Engineer: The target is a GAF and ANTAR domain-containing protein from Actinomycetes: MTPARSSRVVGRREGPCYDAIDREPVLVANELRHDQRWPRYVPRAVAQGVKAQMGLRLFIEQETLGGLNLYSTQTDTIDPHLQHLAELFATHAALALGKARRIEDLTTALQTRKVIGQALGIVMERYQLDEDRAFQFMVRVSSHTNVKLRDIAQELVDQANSPKKRRTDA

The starting binder is: MTPEERRERLRQEAERLARELADILAADGENVLAHVRQGPDHEPVARRGDPSLPVALIIEIIVLD

Predicted structure:
Amino acid sequence: MTPARSSRVVGRREGPCYDAIDREPVLVANELRHDQRWPRYVPRAVAQGVKAQMGLRLFIEQETLGGLNLYSTQTDTIDPHLQHLAELFATHAALALGKARRIEDLTTALQTRKVIGQALGIVMERYQLDEDRAFQFMVRVSSHTNVKLRDIAQELVDQANSPKKRRTDA
Amino acid sequence: MTPEERRERLRQEAERLARELADILAADGENVLAHVRQGPDHEPVARRGDPSLPVALIIEIIVLD
């Protein structure tokens, strides 16, 4: 197996990548075939040609955003210069991913507020309720059905966007 | 925009970063392959009890000869 298939090398149960994400911000495993920290991971990684590995946590403050793995197939060590470059880049990458995630989280929050507001208006009009009572109605439905408020709201909006469901002008 | 489309944008940023690191390492004389994958079975995010959080993204660099 070649380095181009590195996703199979990492695995999902243990290893320097997993431990860097969970336990320590930087882990280095030189001479990987002799490392006893990961008895299930190491034989698989060595069989795929990995001789040394470095795992770095990408994080801002207390939030882990991802990881960075550096594998060597030619040497039993990760050169200290490469280690320093990887650590510097990890800081840069964490900031970039943090910015991108913050934009994504904000977009999701704004969409949720929009759909709840839309549903609130539907309930107010349909049941002749003021805003507070319409909101309490939606909360009660959410609690009774054990369905999240956002999902209750989305269903109301979806129904309002559907074609007319009945003919009542008779 | 679907949740999948939002997660795709985060993955695209990770891909850009992976290429940037590969370019830096290549300029430093290393021969590398770079790619991005989904993290280990997302237990760190799931352990926080927020199922809406995406799986961790992993940038992988393979130093070749």

Analyst: Every structure and effect here is computed, judged from a predicted interface rather than measured.

Engineer: What does L21E/L25D/D28A/E60I do to the interaction? Binder L21 packs against target L68 and F89, and L25 grazes target L82 and L85. D28 hydrogen-bonds to target H81, and E60 to target N69 and Y71.

Analyst: It is predicted to loosen it greatly, leaving no reliable pose. Charges facing a hydrophobic patch and lost hydrogen bonds could both contribute.

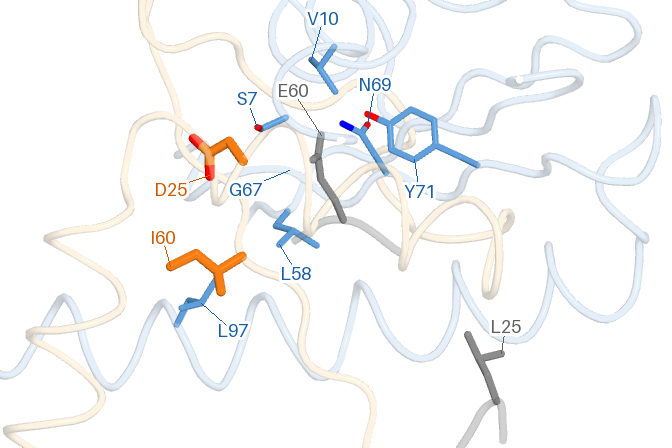
E60I and L25D overlaid on the earlier pose near target N69 and Y71, with old side chains gray, new ones orange and target residues blue. Dashes in these pictures mark polar contacts in a single prediction; the text counts only contacts that most of the models share.

Engineer: Is binding preserved, improved or reduced by V45P/L57W? Binder V45, in a loop, has no steady contact; strand residue L57 pairs its backbone with target G67.

Analyst: Improved, in the prediction, so this becomes the running best. The pose shifts and W57 keeps that pairing, but the contacts don't explain the gain.

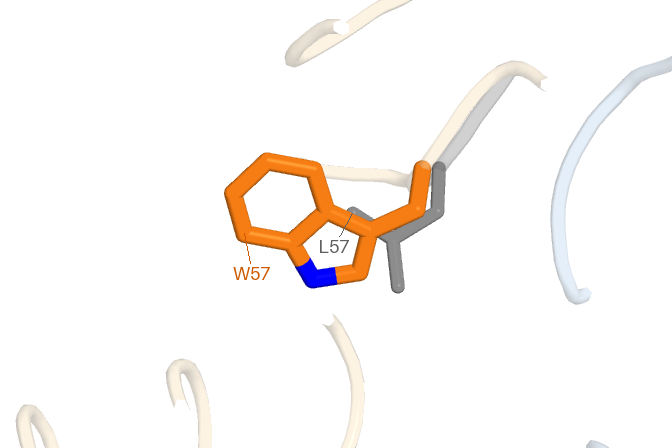
L57W, with no target residue close enough to draw.

Engineer: Does L17Y/D50L weaken or strengthen binding? On the binder's helix, L17 sits against target F89, A93, A96 and L97; D50 has no lasting contact.

Analyst: It sharply weakens predicted binding. Of those partners, Y17 keeps only A96. Tyrosine may be too bulky there, though D50L could contribute.

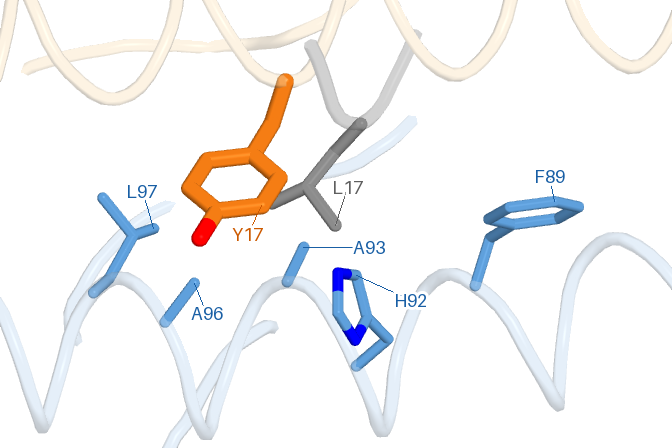
L17Y beside target F89, A93, A96 and L97.

Engineer: With L10R/E43Q/I61R/L64V, does the binder become less sticky? L10 touches target A100 and R101, and E43 brushes target R13. I61 pairs with target N69 and Y71 and touches L70; L64's backbone bonds to target Q74.

Analyst: Yes, far less by prediction, with no dependable pose. Arginines replacing two hydrophobic contacts are plausible causes.

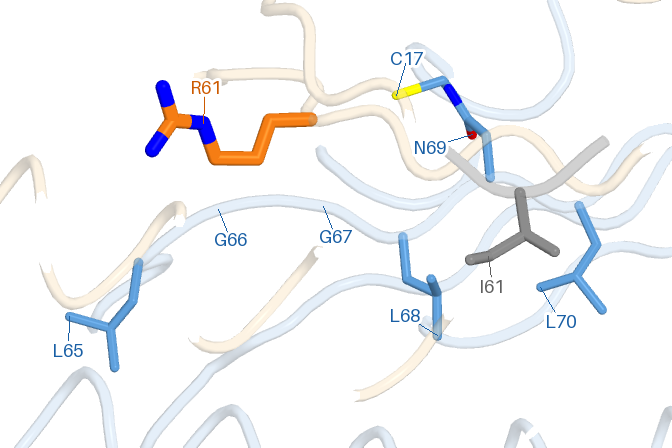
I61R overlaid on the earlier pose near target L68, N69 and L70.

Engineer: Is D28A/I58D a poorer binder than the running best? D28 hydrogen-bonds to target H81, and I58 rests on target C17 and G67.

Analyst: Yes, a poorer predicted binder. A28 loses its bond, and the binder's strand slides, pairing D58 with target Y71. Either mutation could be responsible.

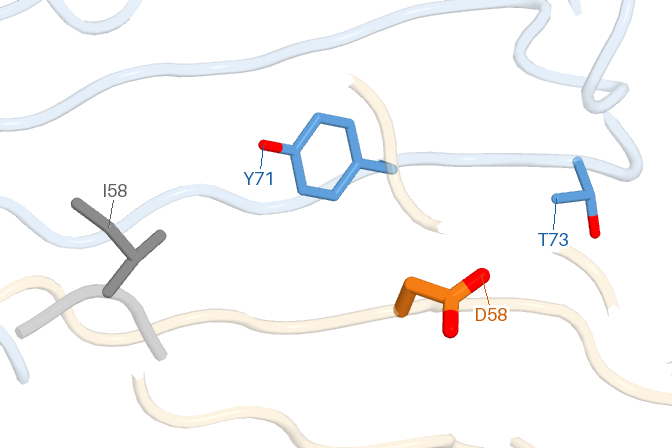
I58D near target Y71 and T73, with the old binder overlaid on the new pose.

Engineer: What about L17Y/D28E/A56Q/L64F? L17 lies on the target helix around A93, while D28 and L64 bond to target H81 and Q74. A56 skims target L65 and G66.

Analyst: The modelled interaction loosens greatly. E28 keeps its bond and Q56 packs more closely, but F64 loses its bond and Y17 loses target L97. A second drop with tyrosine suggests crowding, without isolating it.

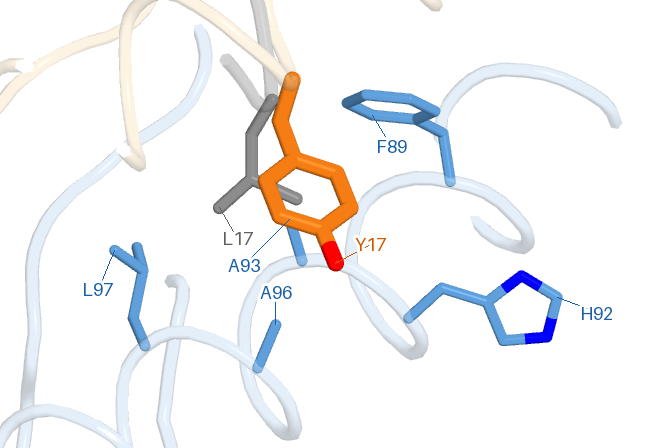
L17Y among target F89, A93, A96 and L97.

Engineer: Does H35Y/Q38M preserve, improve or reduce binding? Neither strand residue steadily touches the target.

Analyst: Predicted binding improves, giving a new running best. Neither replacement makes steady contact, but the pose shifts, bringing binder P44 and P45 against target R44 and V50. The effect is presumably indirect.

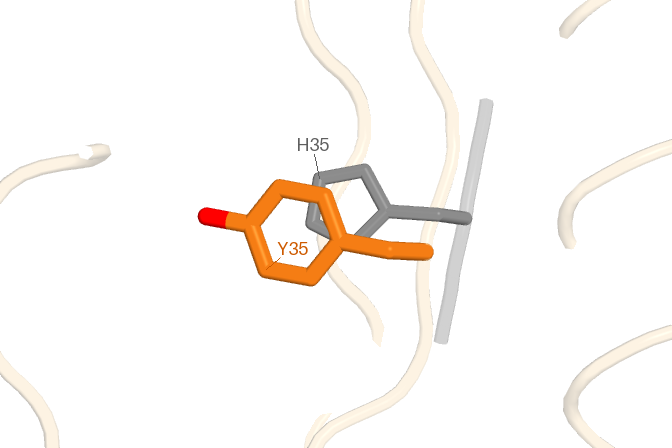
H35Y, with no target residue within drawing range.

Engineer: Does E15K/D65E weaken or strengthen it? Binder E15 has no stable contact, and D65 only grazes target R101.

Analyst: Neither; predicted binding is steady, and the running best stands. The contacts are unchanged, so both positions look peripheral.

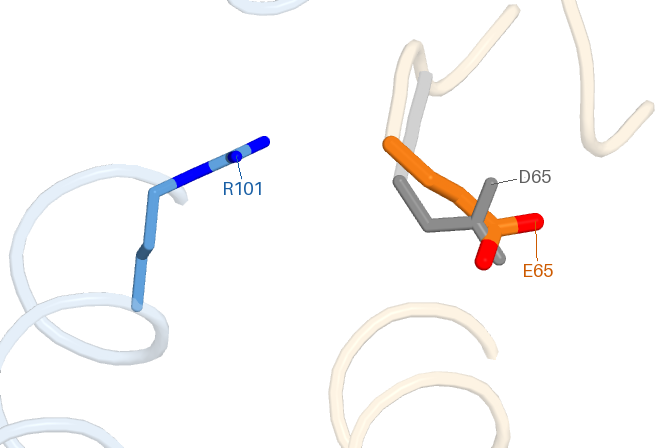
D65E beside target R101.

Engineer: Is I61T/L64T less sticky? In the current pose, binder I61 packs against target L68. L64 covers target L65 and G66, with backbone bonds to L65 and R101.

Analyst: Yes, much less in the model. T64 keeps the backbone bonds, but both threonines lose the packing. That suggests strand pairing also needs hydrophobic side chains.

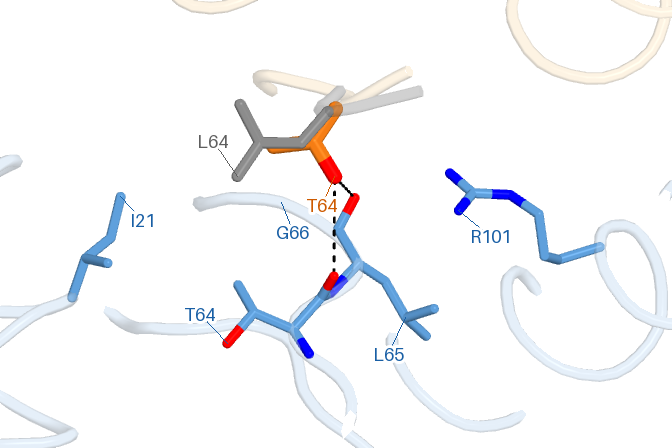
L64T near target L65, G66 and R101.

Engineer: Is E15K/P40N/H42V/P44L a poorer binder? E15 lacks steady contact and P40 brushes target Y18. H42 touches target C17 and Y18, and P44 touches target Y41, R44 and A45.

Analyst: No, it is predicted to bind better and becomes the running best. Those contacts disappear and V42 merely grazes target S7, so the contacts leave the gain unexplained.

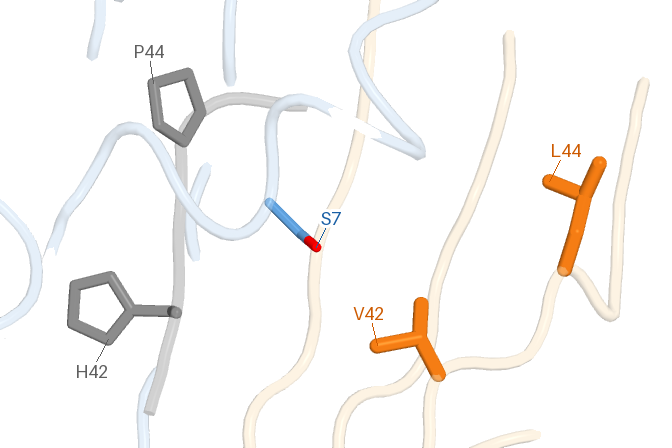
H42V and P44L with target S7, the old binder overlaid on the new pose.

Engineer: What does L10G/L17V/V42I/I58V do? L10 meets target L97, A100 and R101, and L17 target F89, A93, A96 and L97. V42 skims target S7; I58 now pairs with and packs against target Y71.

Analyst: It loosens the predicted interaction. I42 reaches target A4 and V58 keeps Y71, but G10 loses nearly everything and V17 loses A96 and L97. The smaller helix side chains probably leave gaps.

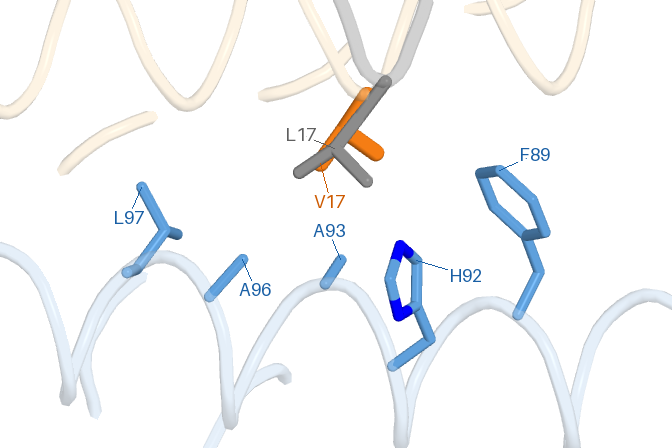
L17V facing target F89, A93, A96 and L97.

Engineer: Is binding preserved with L21M/I61R? Binder L21 contacts target L68 and F89, while I61 lightly touches target L58, G67 and L68.

Analyst: Predicted binding is greatly reduced. The pose shifts, M21 loses target L68, and R61 lies against target L58. Every variant making position 61 polar or charged has fared badly, suggesting it needs a nonpolar residue, though it never changes alone.

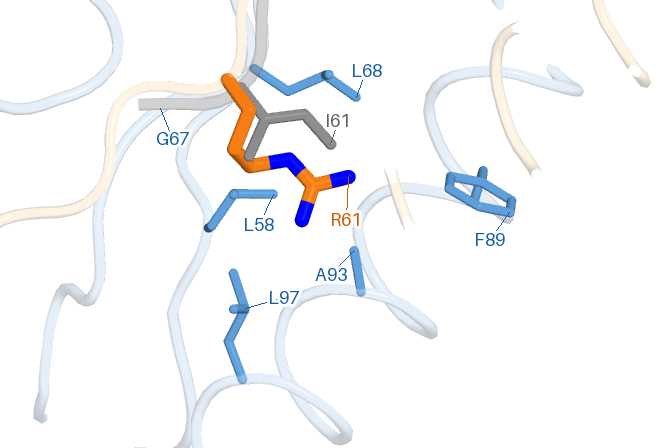
I61R near target L58, G67 and L68.

Engineer: Does E13R/L64F weaken or strengthen binding? Binder E13 lies against target A96 and L97, and L64 against target L65 and G66.

Analyst: Neither, by prediction, so it isn't carried forward. R13 keeps both contacts, perhaps through its aliphatic stem. F64 adds target I21 and T64 without evident benefit.

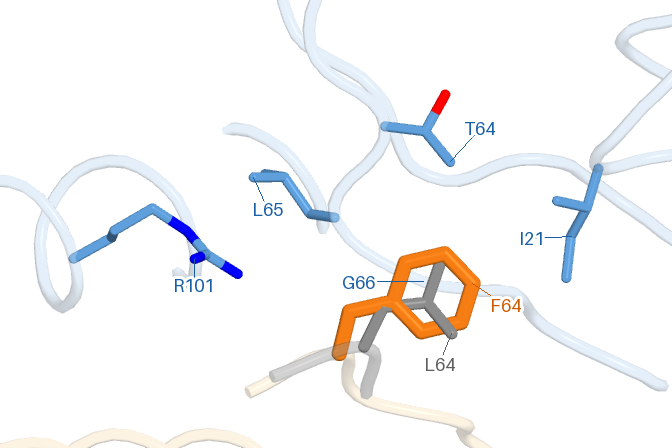
L64F beside target I21, T64, L65 and G66.

Engineer: Does A56V/I62E make the binder less sticky? A56's backbone bonds to target T73; I62 pairs with target G67 and touches C17.

Analyst: No, it is expected to be about equally sticky, and the running best stays. V56 adds target Q74, and E62 trades packing for a salt bridge with target R8. Both keep their backbone bonds, which may matter more.

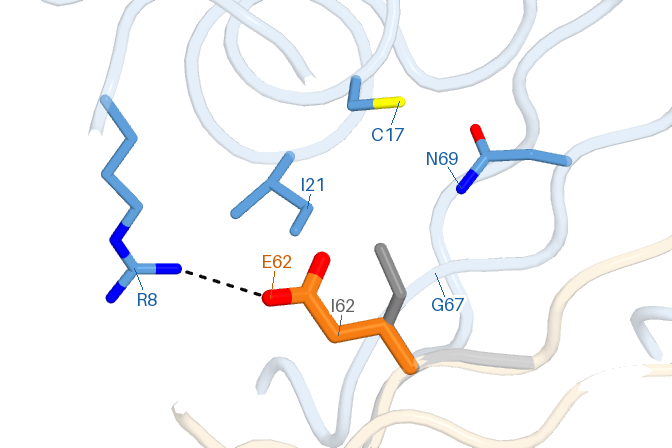
I62E near target R8, C17 and G67.

Engineer: Is T2H/I58L poorer than the running best? Binder T2 brushes target E104, and I58 pairs with target Y71.

Analyst: No, it is equivalent in the prediction and isn't kept. H2 remains marginal. L58 adds target M1 and P3 while holding Y71, as fits a conservative swap.

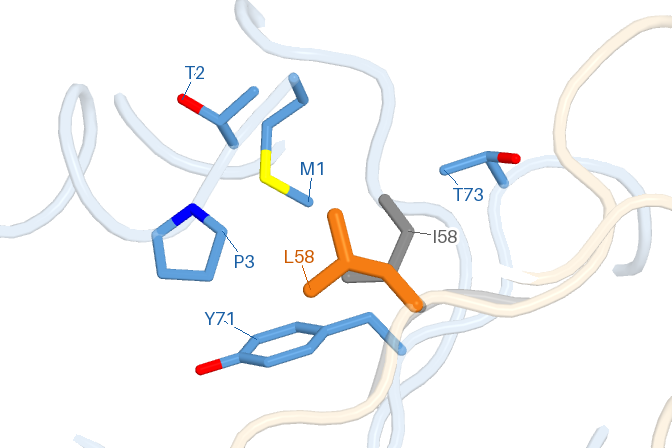
I58L near target M1, P3 and Y71.

Engineer: What does I24M/L33S do? Binder I24 rests on target F89, and L33 has no steady partner.

Analyst: Nothing notable; the modelled interaction holds, as does the running best. M24 also reaches target L85, and S33 stays uninvolved. This end of the hydrophobic patch seems accommodating.

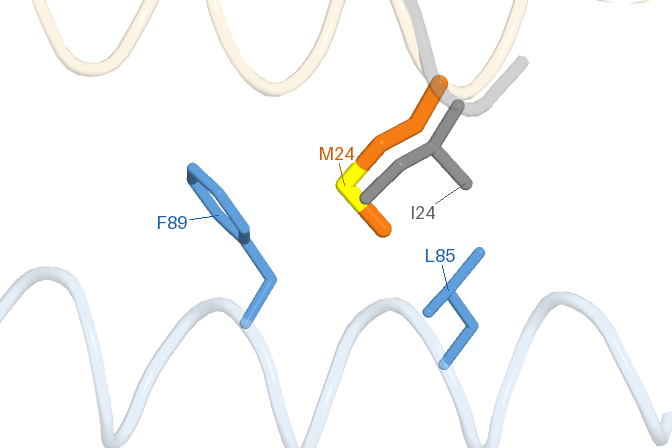
I24M beside target L85 and F89.

Engineer: Is binding preserved, improved or reduced by N31Y/I62Y? Binder N31 has no lasting contact; I62 touches target C17 and pairs with G67.

Analyst: Preserved, in the prediction, so the running best is unchanged. Y31 finds no partner, and Y62 moves onto target I21 while keeping the pairing. Position 62 appears tolerant.

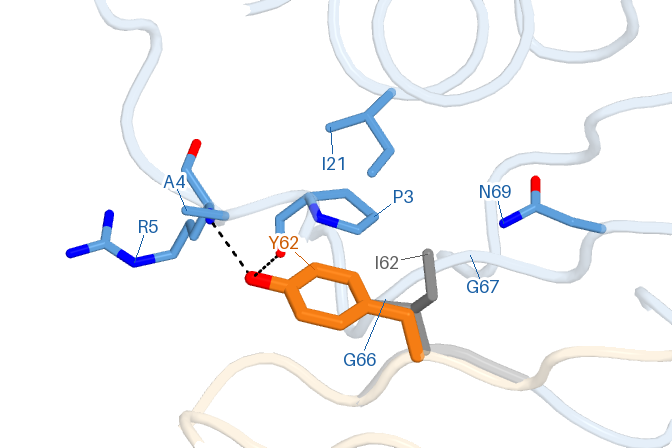
I62Y near target I21, G66 and G67.

Engineer: Which design comes out best overall?

Analyst: The one carrying E15K/H35Y/Q38M/P40N/H42V/P44L/V45P/L57W, predicted to bind far better than the start: MTPEERRERLRQEAKRLARELADILAADGENVLAYVRMGNDVELPARRGDPSLPVAWIIEIIVLD

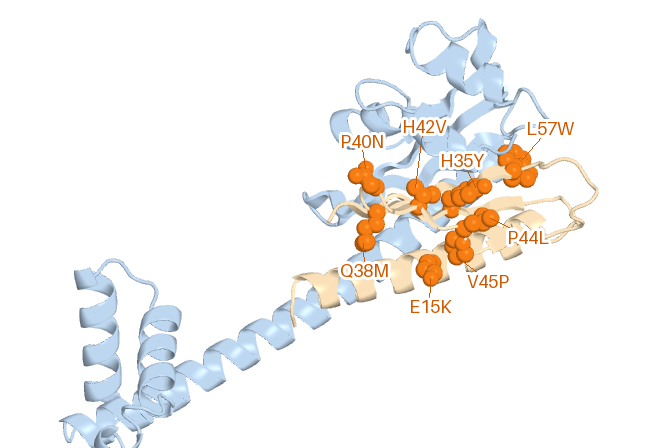
The final complex, target pale blue and binder pale orange, with side chains that differ from the start as orange spheres.

Engineer: What does this target want from a binder?

Analyst: The predictions favor a helix and a strand working together. Binder L10, L17, L21 and I24 cover the target's hydrophobic helix face from F89 to A100, with leucine the best-supported fit at 10, 17 and 21. At the edges, binder R6 forms a salt bridge with target E104, and E20 hydrogen-bonds to target H92.

Binder positions 56, 58, 60, 62 and 64 pair their backbones along target T73 to L65. Binder W57 packs against target L70, I78 and L82, and E60 hydrogen-bonds to target N69 and Y71. Nonpolar side chains are favored at 58, 61 and 64, while 13 and 62 accept varied chemistry.

The predictions argue against charge at 10, 21 or 61, tyrosine at 17, shrinking the helix leucines, and threonines at 61 and 64. These mutations all came in combinations, so each one's share is an inference.